Engineer: The target is an excinuclease ATPase subunit from bacteria: MMKISKLAACALILGATVPNVTYARDLDKSDPDRAHILAAVHRLNDGEPDLKDYHYFVVDLIKDHDAAFACVALADKDGSLEMTDDQAEIMKFALERRNAQWVATDLGGVGFAVGAKPVQSDCKVEGRIVDTRDDVNAALKAIAHKPFSSR

The starting design is an 86-residue minibinder: MEKSLEEVAEEILKEIVKLVREDGFKIEEDDVEVKKEGNSVELDSEYFRIRLVQEGDRFKLEMILGKPENHGLRYRDIFKKLRKLL

Co-folded model of the target and the binder:
């Protein structure tokens, strides 16, 4: 797979087999950072009663140096798609590695009416795909609280 | 029952202001900046930024949280309650 980052214009001409591309970007399951990143997301959500018994379905997961972005949907403990029919939320997280530990920040989520299903485009932040450390930093800045003028 | 983007946005505005007050924060509906852009309405305040997006006959609610460490606001509980208005 060519790592073309966001230079989407590069892709078009190969034509050997057109994959049915739903980009579920993920880290290799053998990458120890994958487990550590998802564990950091779990730690951030500790104490939420209705999140205790679920698993994450990875919709989009990237790492670039000491930054990561995780976009996940809720799944039951079997990983079953039944959560997609009753579950109407994607959650998005920016992560930074600090002192060899991943630390997650909640970027917010996308909620749907019952019956809607999450798609990868729901993982955009401020209308943009998150690919790089700079994108993760921009996402963190976008959620920084901005006082309205009348404060 | 068919609801317009504007009707759903108004319901969400009233509910989120109520919920933020119930969490102990001072906010009025007039403190929320409302921006309409095509098929979306953004509600922005000191405590939240949310965007309601219409896709055909369905709605999506995006909630962009502030830094959670200092607010005490129950963002996920609020988000769950707001989704029920969709």
């Amino acid at each position: 797979m060519m790592k073309i980052s966001k230079l989407a214009a590069c892709a078009l001409i190969l034509g050997a087999t057109v994959p049915n591309v739903t980009y579920a970007r993920d880290l290799d399951k053998s990458d120890p950072d994958r487990a550590h990143i998802l564990a950091a997301v779990h730690r951030l959500n500790d104490g939420e009663p209705d999140l205790k018994d679920y698993h994450y379905f990875v919709v989009d997961l990237i790492k670039d140096h000491d930054a990561a972005f995780a976009c996940v949907a809720l799944a039951d403990k079997d990983g079953s798609l039944e959560m997609t029919d009753d579950q109407a939320e994607i959650m998005k997280f920016a992560l930074e590695r600090r002192n060899a530990q991943w630390v997650a920040t909640d970027l917010g989520g996308v909620g749907f009416a019952v019956g809607a299903k999450p798609v990868q485009s729901d993982c955009k932040v401020e209308g943009r795909i998150v690919d790089t450390r700079d994108d993760v930093n921009a996402a963190l800045k976008a959620i920084a609280h901005k006082p309205f003028s009348s404060r | 029952m068919e609801k317009s983007l504007e009707e759903v946005a108004e319901e969400i505005l009233k509910e989120i202001v109520k919920l933020v007050r119930e969490d102990g924060f001072k906010i009025e509906e007039d403190d929320v900046e409302v921006k309409k852009e095509g098929n979306s309405v953004e509600l922005d305040s000191e405590y939240f930024r949310i965007r309601l997006v219409q896709e055909g006959d369905r709605f999506k609610l995006e909630m962009i949280l502030g830094k959670p460490e200092n607010h005490g606001l129950r963002y996920r509980d609020i988000f769950k309650k707001l989704r029920k208005l969709l």

Where do they meet?

Analyst: The binder's fourth strand pairs with a target strand through backbone hydrogen bonds to Gly109 and Gly111. Binder Phe79, on the second helix, covers that stretch, and binder Leu86 rests on target Phe112 and Ala113. Around them, the binder's arginines and lysines form salt bridges with target Asp50, Glu89, Asp122 and Glu126. All structures and outcomes here are computed, not measured in a laboratory.

Engineer: Should I prioritize Arg58→Lys/Glu62→Lys when choosing which binders to make?

Analyst: No, predicted binding falls. Binder Arg58 only grazes target Ala113 and Ala116, while binder Glu62 lies against target Val110. The variant cannot be placed reliably. Reversing the charge near target Lys92 may hurt, but neither substitution is tested alone.

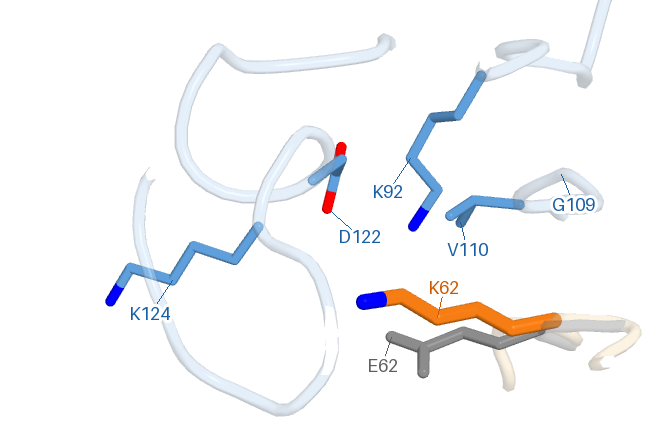
Glu62→Lys laid onto the earlier pose, with the old side chain gray, the new one orange, and target residues including Lys92 and Val110 blue. In every panel, a dashed line is a polar contact in that particular model; the text follows the consensus of the predictions, so the two can differ.

Engineer: I'm thinking about Arg58→Ile/Lys60→Ser. Worth it?

Analyst: Probably not; binding is predicted to fall. Binder Lys60 lies across target Val110 and Phe112 and pairs with Asp122. The new pose is uncertain, but serine has neither the long carbon chain nor the charge for those jobs.

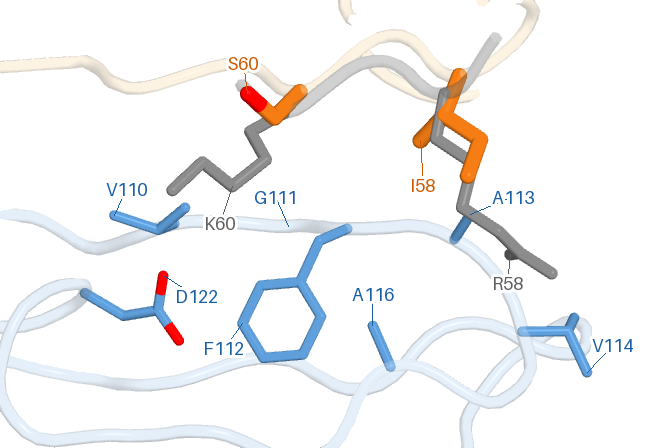
Arg58→Ile/Lys60→Ser near target Val110, Phe112, Ala113 and Asp122.

Engineer: Does Met63→Gln/Lys80→Arg make the binder less effective?

Analyst: Yes, it is predicted to be less effective, so the starting design stays. Binder Met63 pairs its backbone with target Gly109, and binder Lys80 forms a salt bridge with target Asp50. Both interactions could survive in principle, and without a dependable pose the cause is unclear.

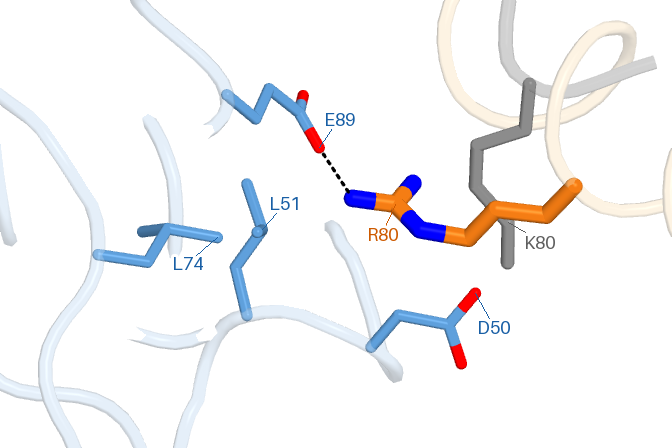
Lys80→Arg near target Asp50, Leu51 and Glu89.

Engineer: After Phe25→Ser/Asp44→Pro, does the binder attach better than before?

Analyst: Yes, it is predicted to attach better, and it becomes the best design so far. Binder Phe25 has no stable contact, whereas Ser25 meets target Phe148; binder Pro44 gives up the aspartate's faint touch on that ring. The binder shifts, bringing its Val20 and Asp23 against Phe148 too, while its Leu86 leaves target Phe112 and Ala113. The new packing may help, though neither substitution can take sole credit.

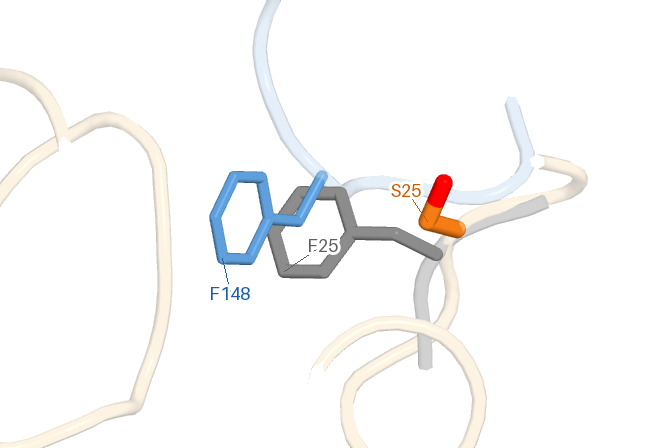
Phe25→Ser beside target Phe148, with the old binder laid onto the new pose.

Engineer: What happens to affinity when Glu62→Lys/Tyr75→Phe is added to that design?

Analyst: Predicted affinity falls sharply. Binder Glu62 pairs with target Lys92 at this stage, and binder Tyr75 hydrogen-bonds to the backbone of target Gly109. No trustworthy pose emerges, but lysine would face a like charge and phenylalanine lacks the hydroxyl, so both could contribute.

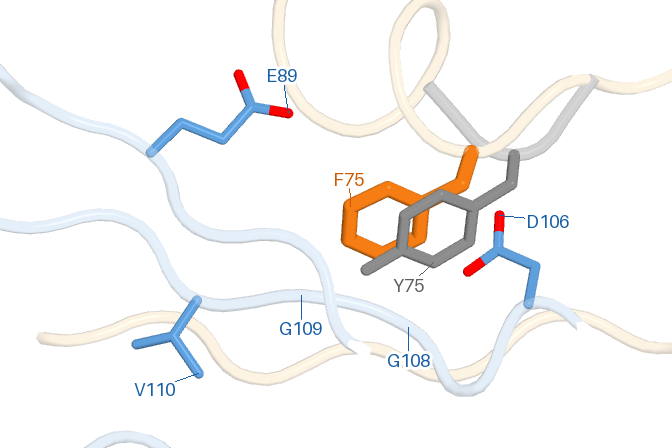
Tyr75→Phe near target Asp106, Gly108 and Gly109.

Engineer: Should Lys60→Phe/Arg83→Tyr be a priority?

Analyst: No, binding is expected to fall. Binder Lys60 and Arg83 form salt bridges with target Asp122 and Glu89, respectively, which uncharged aromatic rings cannot do. That is a plausible cost, although the variant's own contacts are unresolved.

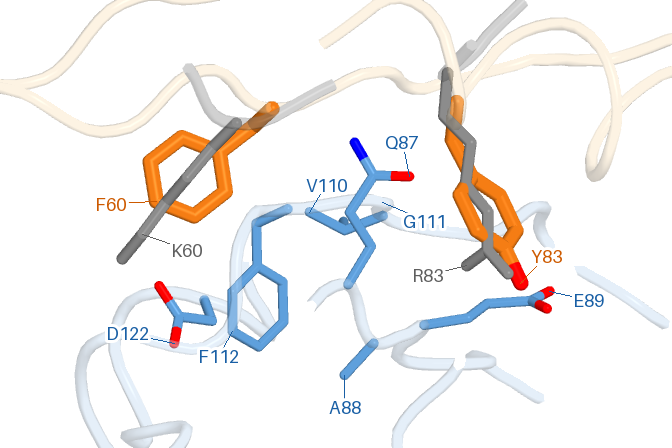
Lys60→Phe/Arg83→Tyr near target Glu89, Phe112 and Asp122.

Engineer: Is Ile64→Ser/Asp77→Thr worth making?

Analyst: Probably, yes. A gain in binding is predicted, and both substitutions carry forward. Binder Asp77 sits near the like charge of target Glu48, so neutral threonine may relieve repulsion. Binder Ser64 only brushes target Ile143, where isoleucine packs against it. Elsewhere, binder Phe59 extends the backbone pairing to target Ala113, and binder Leu86 returns to target Phe112 and Ala113. The two substitutions' shares cannot be separated.

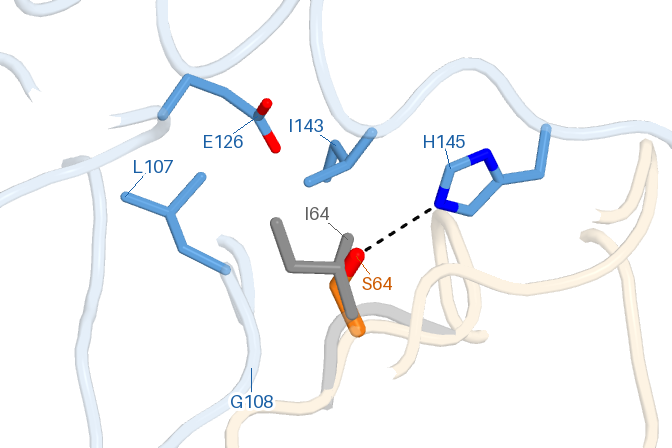
Ile64→Ser near target Leu107, Gly108 and Ile143.

Engineer: Does Gly24→Ile/Lys67→Leu render the binder less effective?

Analyst: Yes, much less effective in the prediction. Neither original loop residue holds the target steadily, and of the replacements only Leu67 skims target Phe148. Binder Arg76 loses its packing against target Glu89, as does binder Leu86 against target Ala113. The loop may need glycine's flexibility, but the contacts do not explain so large a drop.

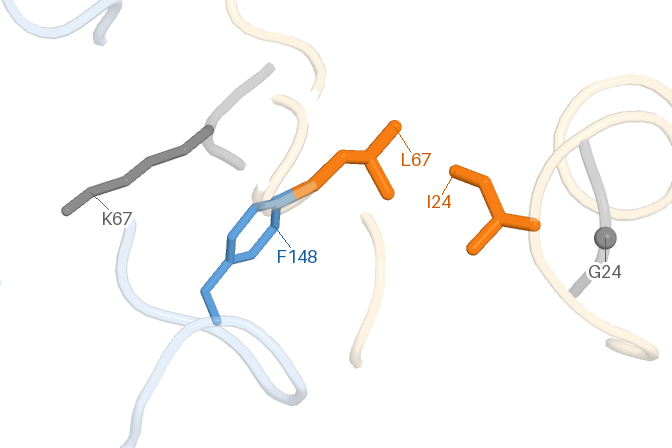
Gly24→Ile/Lys67→Leu and target Phe148, with the old binder laid onto the new pose.

Engineer: Does the binder attach better after Tyr47→Ala/Thr77→Ile/Leu86→Met?

Analyst: No, it is predicted to attach far less well. In the binder, Tyr47 has no lasting target contact, Thr77 grazes target Glu48, and Leu86 sits on target Phe112 and Ala113. The variant has no reliable placement. Methionine might fit that patch poorly, or losing the tyrosine might unsettle the binder's fold.

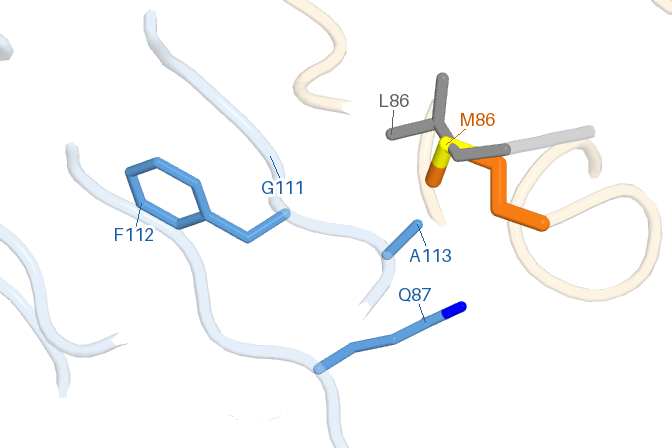
Leu86→Met near target Gln87, Phe112 and Ala113.

Engineer: What does Ser25→Lys/Leu65→His do to affinity?

Analyst: Computed affinity drops steeply. Binder position 25 has no steady contact before or after. Binder Leu65 hardly reaches target His145, whereas His65 hydrogen-bonds to target Asp106. However, the pose moves, some packing on target Glu89, Val110 and Ala113 is lost, and binder Arg49 approaches the like charge of target Lys146. Those costs may outweigh the new bond.

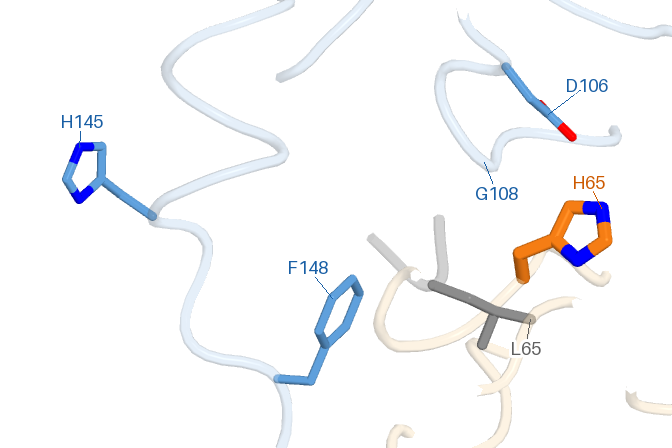
Leu65→His near target Asp106, Gly108 and His145.

Engineer: Can Glu62→Tyr/Tyr75→Phe out-bind the best design so far?

Analyst: No, it is predicted to fall short. Binder Tyr62 keeps the contact with target Val110 and adds a hydrogen bond to Asp122, while binder Phe75 covers target Gly108 and Gly109 as tyrosine does. The cost may lie along the binder's helix, where Arg76 loses packing on target Glu89 and Arg83 loses a backbone hydrogen bond to target Gln87.

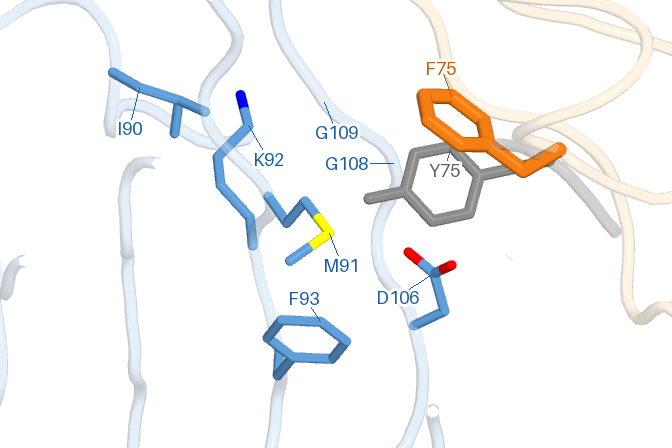
Tyr75→Phe near target Met91, Gly108 and Gly109.

Engineer: Should I put Glu46→Leu/Leu86→Ser high on my list?

Analyst: No, predicted binding falls a long way. Binder Leu46 makes only glancing contact with target Phe148, Ser149 and Ser150, where the glutamate has nothing steady. Binder Ser86 trades leucine's packing on target Phe112 and Ala113 for a hydrogen bond to Gln87, probably a poor exchange for covering a nonpolar patch.

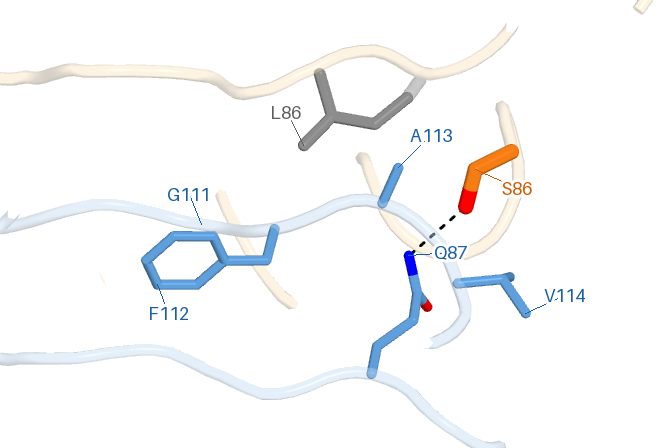
Leu86→Ser near target Gln87, Phe112 and Ala113.

Engineer: I'm considering Ser64→Val/Phe79→Leu. Is it worthwhile?

Analyst: Probably not; weaker binding is predicted. Binder Val64 packs against target Ile143, which serine only brushes. Binder Phe79 spans target Gly109, Val110 and Gly111, while the smaller leucine meets Glu89 and Gly111. These contacts do not show which substitution is responsible.

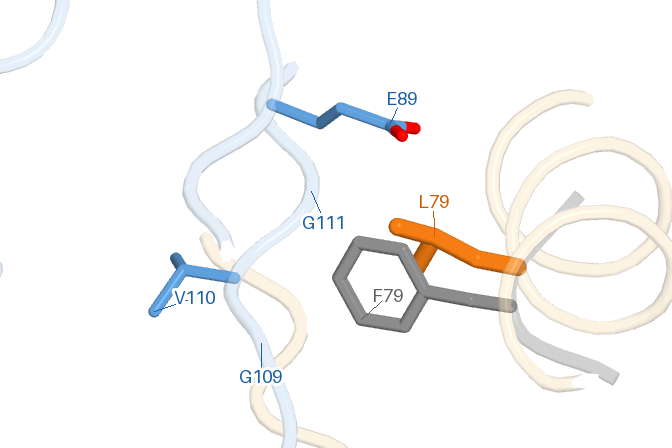
Phe79→Leu near target Glu89, Gly109, Val110 and Gly111.

Engineer: Does Phe79→Leu/Arg83→Met leave the binder less effective?

Analyst: No, it is predicted to be more effective, and it becomes the best design so far. Binder Met83 gives up arginine's salt bridge with target Glu89 but lies against Gln87 and Gly111, and binder Leu79 narrows its contact to that same glycine. The pose shifts, and binder Arg76 gains a salt bridge with target Glu48 and packing on Met91. Since Leu79 also appears in the previous design, its value may depend on its neighbours: flexible, nonpolar methionine could help it cover the flat surface at the glycine.

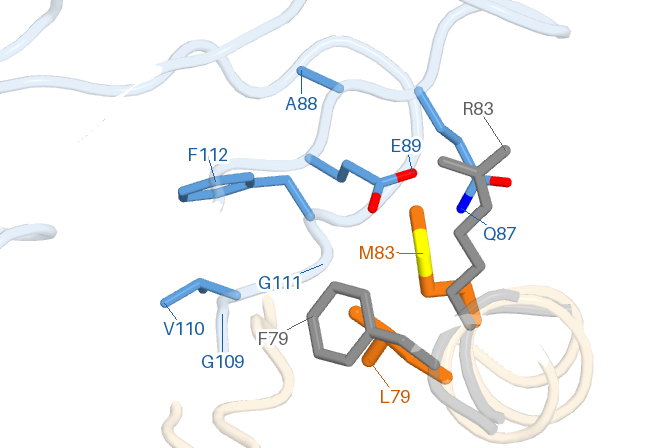
Phe79→Leu/Arg83→Met near target Gln87, Glu89 and Gly111.

Engineer: With Ser25→Phe/Glu62→Asp/Leu65→Arg added, does it attach better?

Analyst: Yes, modelled attachment improves, and all three are kept. Binder Leu65 simply rests on target Asp106, whereas Arg65 adds a salt bridge, a hydrogen bond to its backbone and packing on target Ile143. Binder Asp62 stays against target Val110 and picks up a salt bridge with Lys92. Binder position 25 returns to phenylalanine, still without a stable contact. Charge pairing is a likely contributor, though no substitution is isolated.

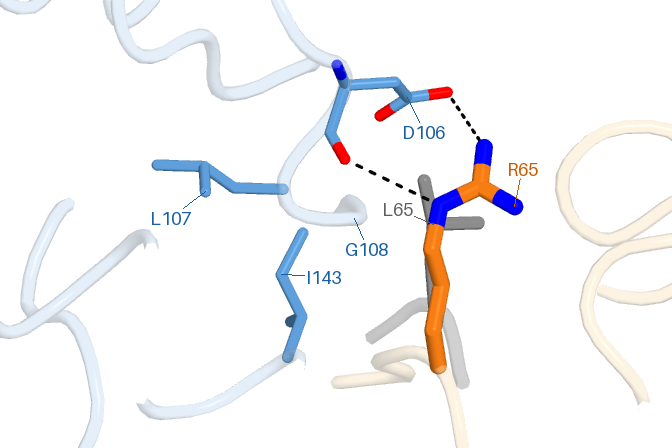
Leu65→Arg near target Asp106 and Ile143.

Engineer: What happens to affinity with Phe59→Asn/Arg76→Leu?

Analyst: Predicted affinity falls, so neither is kept. Binder Asn59 preserves the backbone bond to target Ala113. Binder Arg76, however, forms salt bridges with target Glu48, Asp50 and Glu89, and leucine offers only packing on target Met91. Removing the positive charge from that acidic cluster is the likelier cause.

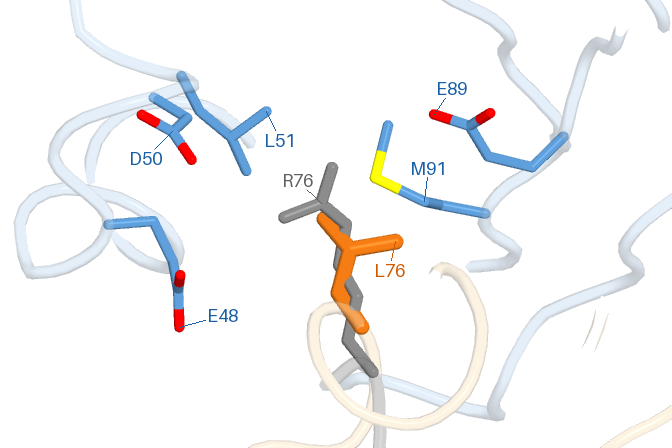
Arg76→Leu near target Glu48, Asp50, Glu89 and Met91.

Engineer: Which design is best overall?

Analyst: The one carrying Asp44→Pro/Glu62→Asp/Ile64→Ser/Leu65→Arg/Asp77→Thr/Phe79→Leu/Arg83→Met. It is predicted to bind far better than the start, with a confidently modelled interface. Its sequence is: MEKSLEEVAEEILKEIVKLVREDGFKIEEDDVEVKKEGNSVELPSEYFRIRLVQEGDRFKLDMSRGKPENHGLRYRTILKKLMKLL

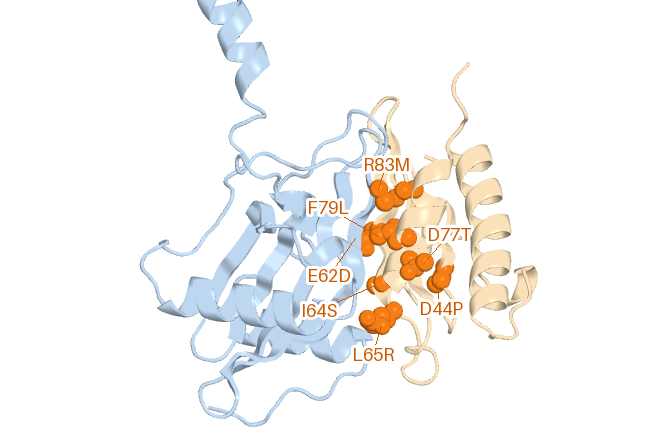
The whole final complex, with the target pale blue, the binder pale orange and side chains that differ from the start as orange spheres.

Engineer: So what does this target want from a binder?

Analyst: The predictions favor a strand whose backbone at positions 59, 61 and 63 pairs with target Ala113, Gly111 and Gly109. Around it they favor complementary charges: binder Arg49 for target Glu126, Lys60 for target Asp122, Asp62 for target Lys92, Arg65 for target Asp106, and Arg76 for the target's Glu48, Asp50 and Glu89. Nonpolar side chains complete the interface, with binder Leu79 and Met83 together over the glycine-rich strand and Leu86 on target Phe112 and Ala113.

In the binder, they argue against lysine at 62, an acid at 77, losing the positive charge at 60 or 76, and replacing Leu86. Binder Gly24 and Tyr47 also deserve caution, despite having no steady target contact. Because every design changes several residues at once, each single-position preference remains an inference.